How does a protein of two slim helices hold a surface that changes character every few ångströms? That was the chemical problem at this site. Oily side chains sat beside a negative charge, positively charged residues stood nearby, and loops offered backbone groups that wanted hydrogen-bonding partners. A binder had to satisfy the polar groups without giving up its greasy contacts.

The target was an sce7726 family protein from bacteria, and the binder was a 68-residue minibinder. Nobody made or tested any of these proteins: the structures and the effects on binding alike were computed, so every outcome here is a prediction.

The target sequence: MNITETEIRAALLKQLARRAKTSSVQEELRIEQGSSRIDVAVIGKRLIGYEIKSDVDTFQRFSNQIHSYNRVFDEITLVCGPKHADAAQLVIPSWWGLMIAQRDVKGAVVLDKVRDAGTNGKQDPFSLASMLWKEEALELLDDKAAPGSKRASSNALWEQIALTFPLAAIKSFVKQTLVKRASVIAH
The starting binder: MTEFEYIIFRYEVYSEVRREFRKIYQALEKLLKKDGASKEEAKKFRSKFQKEFFKTLEKLEEELKKLQ

A model of the two together, with the target as the first chain:
């Protein structure tokens, strides 16, 4: 019997609920100006992504998602149904984590960790900066903004950030901003 | 070139240009601070560097549009 995305998502969110005290758990986090999104993100000390592939999903066009996620997240884990267990290890980068959904003896969906995620060595400063709204980008730039930046495009602001700030500073500000943004949206 | 191939190529070229300019900028900024540059001197350097960077990105965009 196929394990559905809804069942996998519910099991994942239940497992991640323990971390809500120290991290923000967000669903459907948009990246690359909305052209891509990850199923679940955990925002705390690290920016962690979880991608769900149920038994009925295919790995078609997954390469584009992998490239997009690799530009942004510190860690990424694929969470997939049991029918994908062997194929998943062939298609994901070696540093991605892997969890396999299984039914226990009571029929409940549980997640078995096959491997931990490693650390991403290829995060892109511009891709991280592009997660910021214009006002947020201006806030980060502050007195380092080029003259006329209040009238500049968002793209120009992201270029300035990627040029001038250390990656760690960009990541810290982006994570902080995403947490604040979720709090405002909830109200 | 297909639309998808163009999008990937465009992304890779911008990423390389940004990466190289970032390396140079951050190395030079460190040297200026080590040499005791004032806030005003650092701001002047940043403004000049940003102008050259954006000029290069504009030229890059012009060239990439020819391949579209």
């Amino acid at each position: 019997m196929n394990i559905t995305e809804t069942e996998i998502r519910a099991a994942l969110l239940k497992q991640l609920a323990r971390r809500a005290k120290t991290s923000s758990v967000q669903e459907e986090l948009r990246i690359e100006q909305g052209s891509s999104r990850i199923d679940v993100a955990v925002i705390g000390k690290r920016l962690i992504g979880y991608e769900i592939k149920s038994d009925v999903d295919t790995f078609q066009r997954f390469s584009n998602q992998i490239h997009s996620y690799n530009r942004v997240f510190d860690e990424i884990t694929l969470v997939c149904g049991p029918k994908h267990a062997d194929a998943a290890q062939l298609v994901i980068p070696s540093w991605w984590g892997l969890m396999i959904a299984q039914r226990d003896v009571k029929g409940a969906v549980v997640l078995d960790k096959v491997r931990d995620a490693g650390t991403n060595g290829k995060q892109d400063p511009f891709s991280l900066a592009s997660m910021l709204w214009k006002e947020e980008a201006l806030e980060l730039l502050d007195d380092k903004a080029a003259p006329g930046s209040k009238r500049a495009s968002s793209n120009a602001l992201w270029e300035q950030i990627a040029l001038t700030f250390p990656l760690a500073a960009i990541k810290s500000f982006v994570k902080q901003t995403l947490v604040k943004r979720a709090s405002v949206i909830a109200h | 070139m297909t639309e998808f191939e163009y999008i990937i190529f465009r992304y890779e070229v911008y990423s390389e240009v940004r990466r190289e300019f970032r390396k140079i900028y951050q190395a030079l900024e460190k040297l200026l601070k080590k040499d005791g540059a004032s806030k005003e001197e650092a701001k002047k350097f940043r403004s000049k560097f940003q102008k050259e960077f954006f000029k290069t990105l504009e030229k890059l965009e012009e060239e990439l549009k020819k391949l579209q």

In the starting model, binder helix 1 laid F4 against target N64, Y11 against target R71, and Y25 against target L163 and T164. Its R18 paired with target E159, while R22 and Q26 reached backbone groups in the target's 162 to 165 stretch. From binder helix 2, R46 reached the loop at target K144, and F49, F53, F54 and L57 covered the target helix carrying A156, E159, Q160 and L163. This was the first incumbent, and each trial edited whichever design was the incumbent at the time.

Trial 1 combined three replacements, R22W/R46E/F53V. R22 had touched target P125 and hydrogen-bonded to the backbone of A162 and F165; R46 had held the backbone of K144 and touched T164; F53 had covered E159 and L163. The R22W/R46E/F53V substitution was predicted to reduce affinity for the target greatly, and the incumbent stayed. The model gave no trustworthy placement for any of the three new side chains. Lost polar contacts may have contributed, but the trial could not divide the blame.

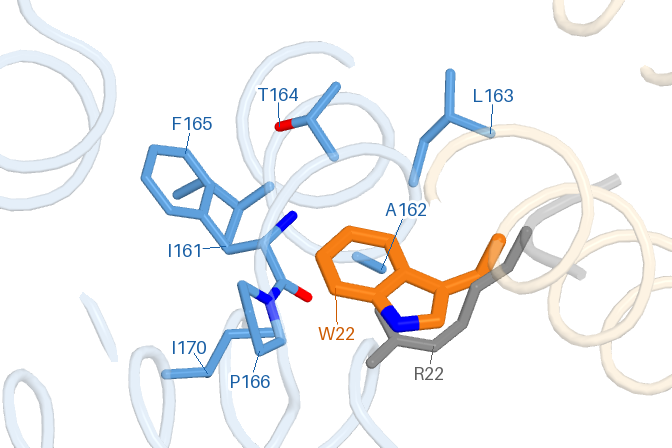
R22W laid onto the earlier design's pose, with the old side chain gray, the new one orange, and target residues including A162, F165 and P166 blue. Throughout, dashed lines are the polar contacts of just the one model drawn; the text goes by what most predictions agree on, which may be fewer bonds.

Trial 2 was a single replacement, L57E, on binder helix 2. The leucine had rested against target E159. Variant L57E -> predicted affinity: a large loss, so L57 was kept. No reliable pose remained from which to read new contacts. The likely reason was charge: glutamate would have put a second negative group beside E159.

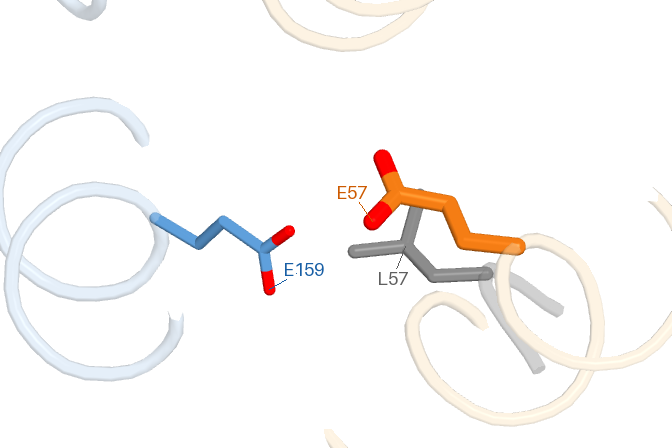
Close-up of L57E beside target E159.

Trial 3 joined R18D/R22N/L57F. R18 had touched target F126 and formed a salt bridge with E159, R22 had made the backbone hydrogen bonds to A162 and F165, and L57 had again leaned on E159. The triple variant was built from the incumbent, and toward the target it was predicted to be much the weaker binder. It was set aside. None of the three new residues had a dependable position. R18D probably hurt, since it set a negative charge near E159, but the shares of R22N and L57F stayed unknown.

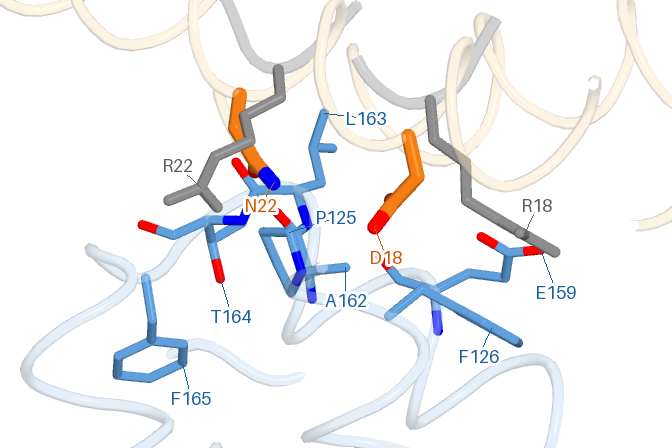
R22N and R18D laid onto the earlier design's pose, near target E159, A162 and F165.

Trial 4 took R18 alone and made it methionine, R18M. The old residue was the one touching target F126 and E159 and pairing with E159's charge. Against the target, the R18M form was predicted to perform far worse than the incumbent, which therefore remained. The binding pose was no longer credible. Methionine is long and flexible but uncharged, so the missing salt bridge was the plausible cause.

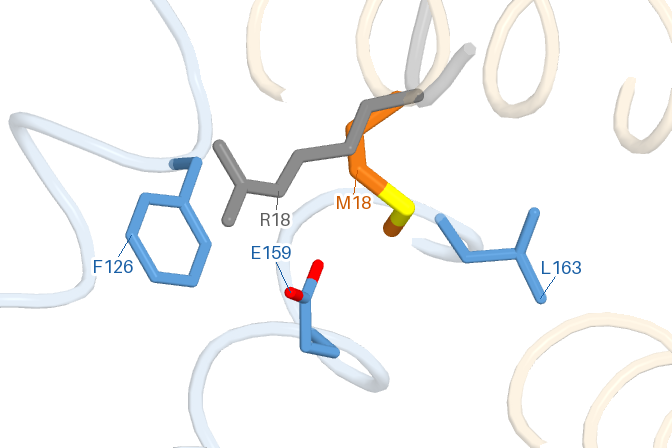
R18M laid onto the earlier design's pose, with target F126, E159 and L163.

Trial 5 moved to binder helix 2 with F49R. The phenylalanine had lain against target L163, an oily contact. Applied to the incumbent, F49R was predicted to disfavor binding strongly, and F49 stayed in place. The model could not seat the arginine with any confidence. A charged group is a poor match for a leucine side chain, which probably explains much of the loss.

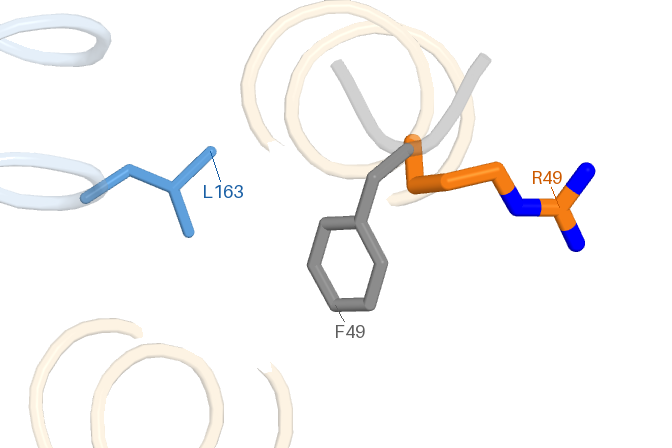
F49R laid onto the earlier design's pose, facing target L163.

Trial 6 returned to helix 1 with R22Y. Once more the residue at stake was the arginine that touched target P125 and hydrogen-bonded to the backbone of A162 and F165. Predicted affinity for the R22Y variant went down by a wide margin, leaving the incumbent unchanged. No contacts could be assigned to Y22 with confidence. Tyrosine can form hydrogen bonds, but it lacks arginine's positive charge and its several hydrogen-bonding groups, and that may have been the difference.

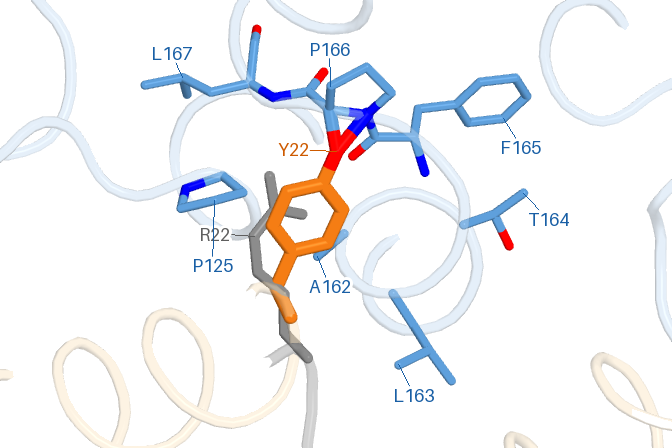
Close-up of R22Y near target P125, A162 and F165.

Trial 7 brought together Y11Q/R22L/F53K. Y11 had hydrogen-bonded to target R71 and S127 and lain against R71; R22 had its backbone partners at A162 and F165; F53 had covered E159 and L163. The Y11Q/R22L/F53K substitution was predicted to reduce affinity for the target severely, and it was not carried forward. All three new side chains lacked a reliable pose. Leucine cannot hydrogen-bond through its side chain, so R22L was a likely contributor, though the trial did not isolate it.

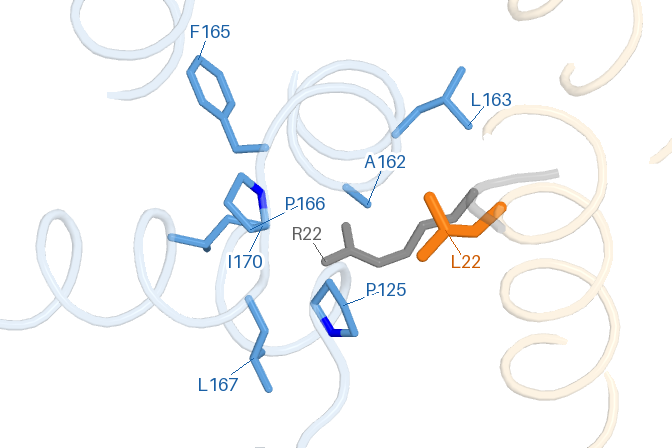
Close-up of R22L near target P125, A162 and F165.

Trial 8 was F4Y/R46E/F53I. On the target, F4 had touched N64, R46 had held the backbone of K144 and touched T164, and F53 had lain over E159 and L163. Variant F4Y/R46E/F53I -> predicted affinity: a large loss, and the incumbent held its place. The interface could not be modelled dependably. R46E reversed a charge and F53I removed an aromatic ring, but which replacement mattered most was left open.

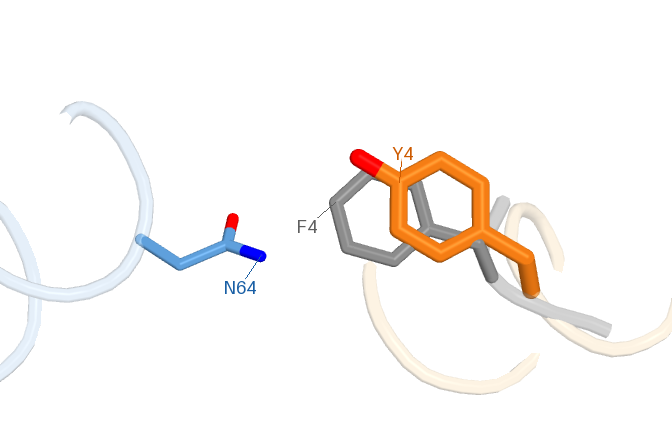
F4Y laid onto the earlier design's pose, beside target N64.

Trial 9 tested F21H, on binder helix 1. F21 had only grazed target L163. The F21H variant was built from the incumbent, and toward the target it was predicted to be far the weaker binder; F21 was retained. H21 still grazed L163 and nothing more. The contacts therefore do not explain so large a drop.

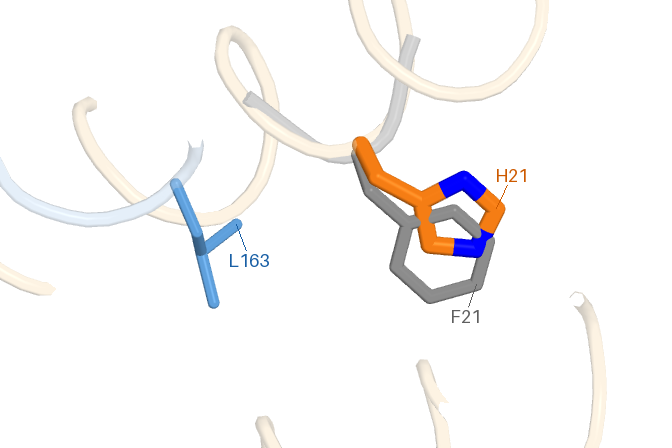
Close-up of F21H at target L163.

Trial 10 examined R22W by itself. The arginine had the same contacts as before: target P125, plus the backbone of A162 and F165. Against the target, the R22W form was predicted to perform far worse than the incumbent, so R22 survived. W22 had no trustworthy placement. Here, then, R22W alone was enough for a large predicted loss. Like tyrosine, tryptophan is a bulky aromatic without arginine's charge, and that was the probable weakness.

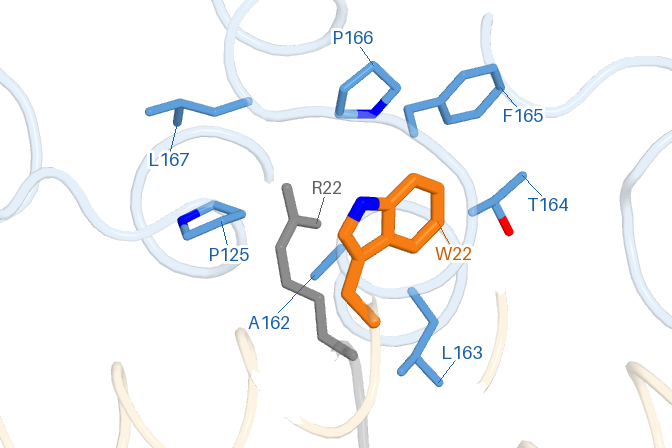
Close-up of R22W near target P125, A162 and F165.

Trial 11 combined R18M/F21W/F49D. R18 had paired with target E159 and touched F126, F21 had brushed L163, and F49 had rested on L163. Applied to the incumbent, the trio was predicted to disfavor binding strongly and was dropped. None of the new residues could be placed reliably. R18M had already been costly alone, so the lost positive charge probably contributed; what F21W and F49D added could not be separated.

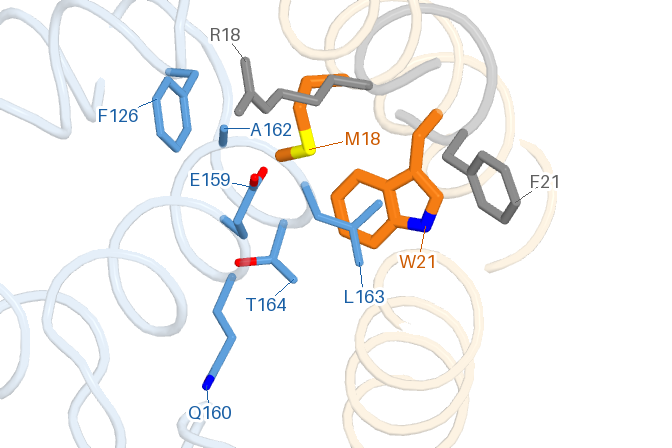
R18M and F21W laid onto the earlier design's pose, with target F126, E159 and L163.

Trial 12 changed a single residue, Y11F. The tyrosine had hydrogen-bonded to target R71 and S127 and lain against R71. Predicted affinity for the Y11F variant went up, a plain gain, and this design became the new incumbent. F11 kept its contact with R71 and added one with D124, while R22 picked up a contact with P166. The hydrogen bonds were gone, so perhaps the ring mattered more here than the hydroxyl.

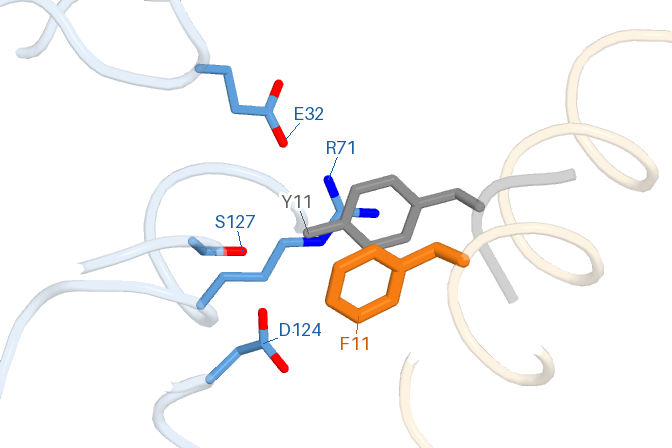
Close-up of Y11F among target R71, D124 and S127.

Trial 13 carried F11 along and tried Q50M, on binder helix 2. Q50 had touched target A146, in a loop. The Q50M substitution was predicted to be roughly neutral with respect to affinity for the target, and the incumbent kept its glutamine. M50 lay against Q160 and L163 instead, and R46 gained a hydrogen bond and a contact with T164. One set of contacts may simply have paid for another.

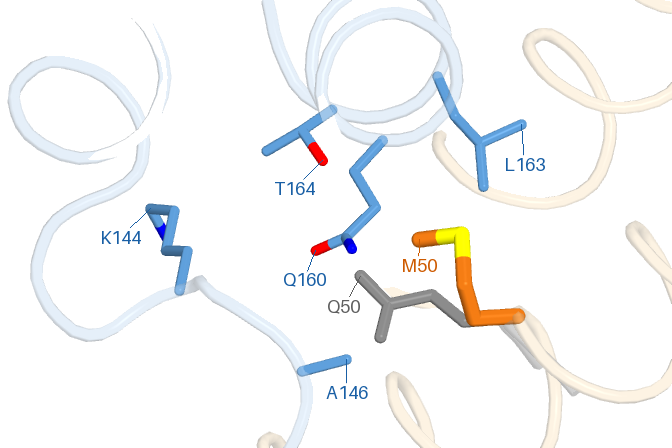
Close-up of Q50M near target A146, Q160 and L163.

Trial 14 went back to position 11 with F11M. The phenylalanine had been lying against target R71 and D124. Variant F11M -> predicted affinity: a plain loss, and F11 stayed. M11 made only slight contact with E32 and R71, even though Q26 gained a hydrogen bond to the backbone of F165 and R46 a contact with T164. Methionine is nonpolar too but has no aromatic ring, a likely disadvantage beside an arginine.

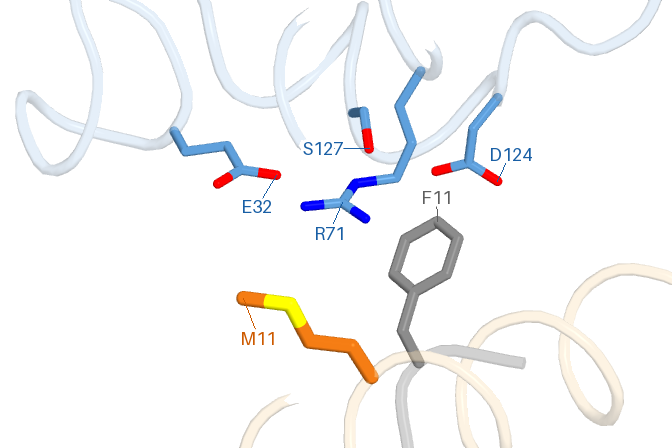
Close-up of F11M near target E32, R71 and D124.

Trial 15 made three replacements at once, I8Q/S15A/S47T. I8 had rested on target H67, S15 had skimmed D124, and S47 had come just within reach of P147. The triple variant was built from the incumbent, and toward the target it was predicted to be the stronger binder, by a plain margin. All three replacements were carried forward in a new incumbent. Q8 kept H67 and added a hydrogen bond to R71, A15 still skimmed D124, and T47 now lay firmly against P147. The added polar and methyl contacts may have helped, but the gain belonged to the set.

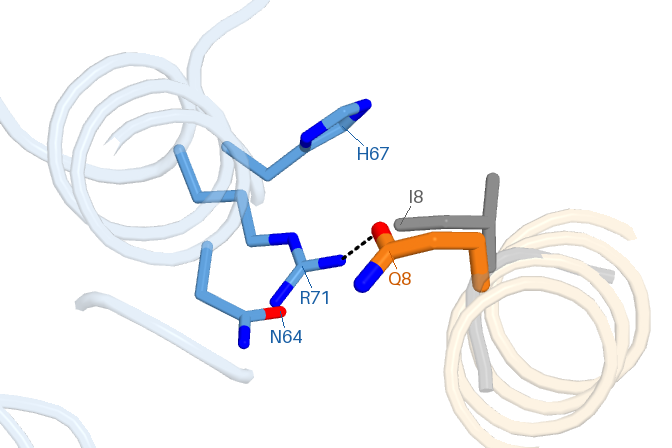
Close-up of I8Q near target N64, H67 and R71.

Trial 16 was F4L/Q50I/K51F. F4 had lain against target S63 and N64; Q50 had hydrogen-bonded to the backbone of K144 and touched A146; K51 had no lasting contact with the target. Against the target, the F4L/Q50I/K51F form was predicted to perform far worse than the incumbent, which stayed as it was. The model offered no dependable pose for the new side chains. F4L gave up an aromatic ring, but with three changes at once the cause remained uncertain.

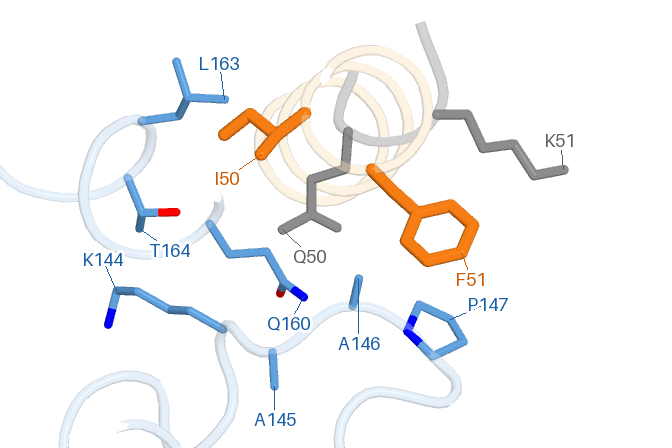
Close-up of Q50I and K51F near target K144, A146 and L163.

Trial 17 isolated Q50I. The glutamine was still the one bonded to the backbone of target K144 and resting on A146. Applied to the incumbent, Q50I was predicted to be about binding-neutral, and Q50 was kept. I50 held A146 and added Q160, while R46 gained a hydrogen bond and a contact with T164. Those new contacts may have offset the lost hydrogen bond. Q50I alone, then, did not account for the previous trial's large loss.

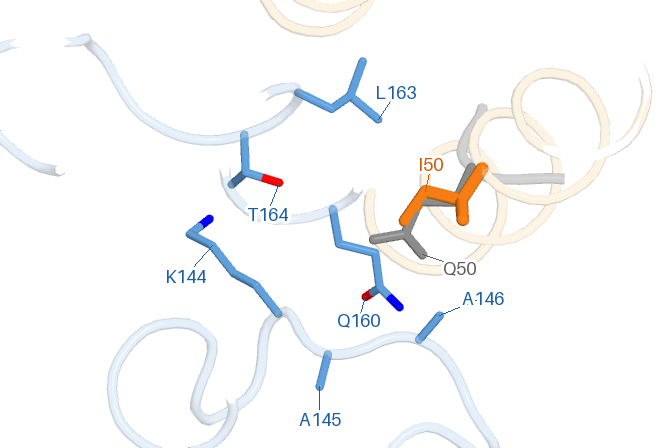
Close-up of Q50I near target K144, A146 and Q160.

The overall best was therefore the incumbent from trial 15, carrying I8Q, Y11F, S15A and S47T, and it was predicted to bind far better than the starting design.

The final binder: MTEFEYIQFRFEVYAEVRREFRKIYQALEKLLKKDGASKEEAKKFRTKFQKEFFKTLEKLEEELKKLQ

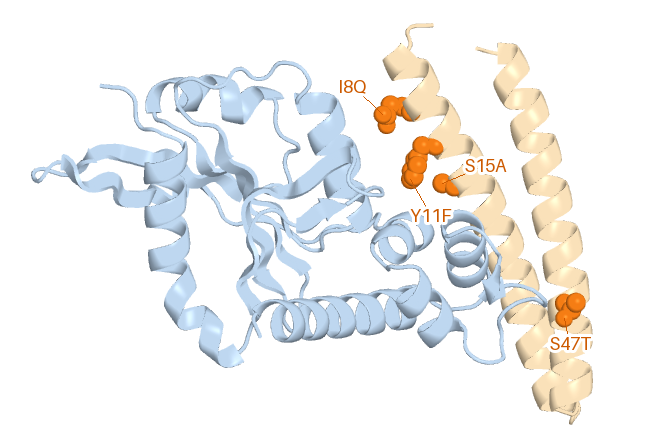
The whole final complex, with the target pale blue, the binder pale orange, and the side chains that differ from the start as orange spheres.

What, then, did this target want from a binder? The predictions favored a positive charge at binder position 18, facing target E159: methionine there was costly alone, and aspartate appeared only in a losing combination. They also favored arginine at position 22, where it met the backbone of A162 and F165. Tryptophan and tyrosine each failed there alone in the predictions, and asparagine and leucine were never rescued in combinations.

On helix 2, the predictions favored nonpolar side chains at 49 and 57, against target L163 and E159. Arginine at 49 and glutamate at 57 were each predicted to be very damaging. Phenylalanine at 57 was tried only in company, so it remains unjudged. F21 also deserved to be left alone, given the predicted cost of histidine, though its slight contact with the target did not say why.

At position 11, beside target R71 and D124, phenylalanine was predicted to beat both tyrosine and methionine, which pointed to an aromatic ring without a hydroxyl. Position 50 was forgiving: glutamine, methionine and isoleucine came out about equal.

Other lessons carry more doubt. Q8, A15 and T47 were favored as a group, with no evidence on any one of them. Replacements at F4, R46 and F53 appeared only in losing combinations, so keeping the original residues was the cautious choice, not a proven need. The things to avoid, as far as the predictions go, were negative charge near E159, loss of the arginines at 18 and 22, and charge set against L163.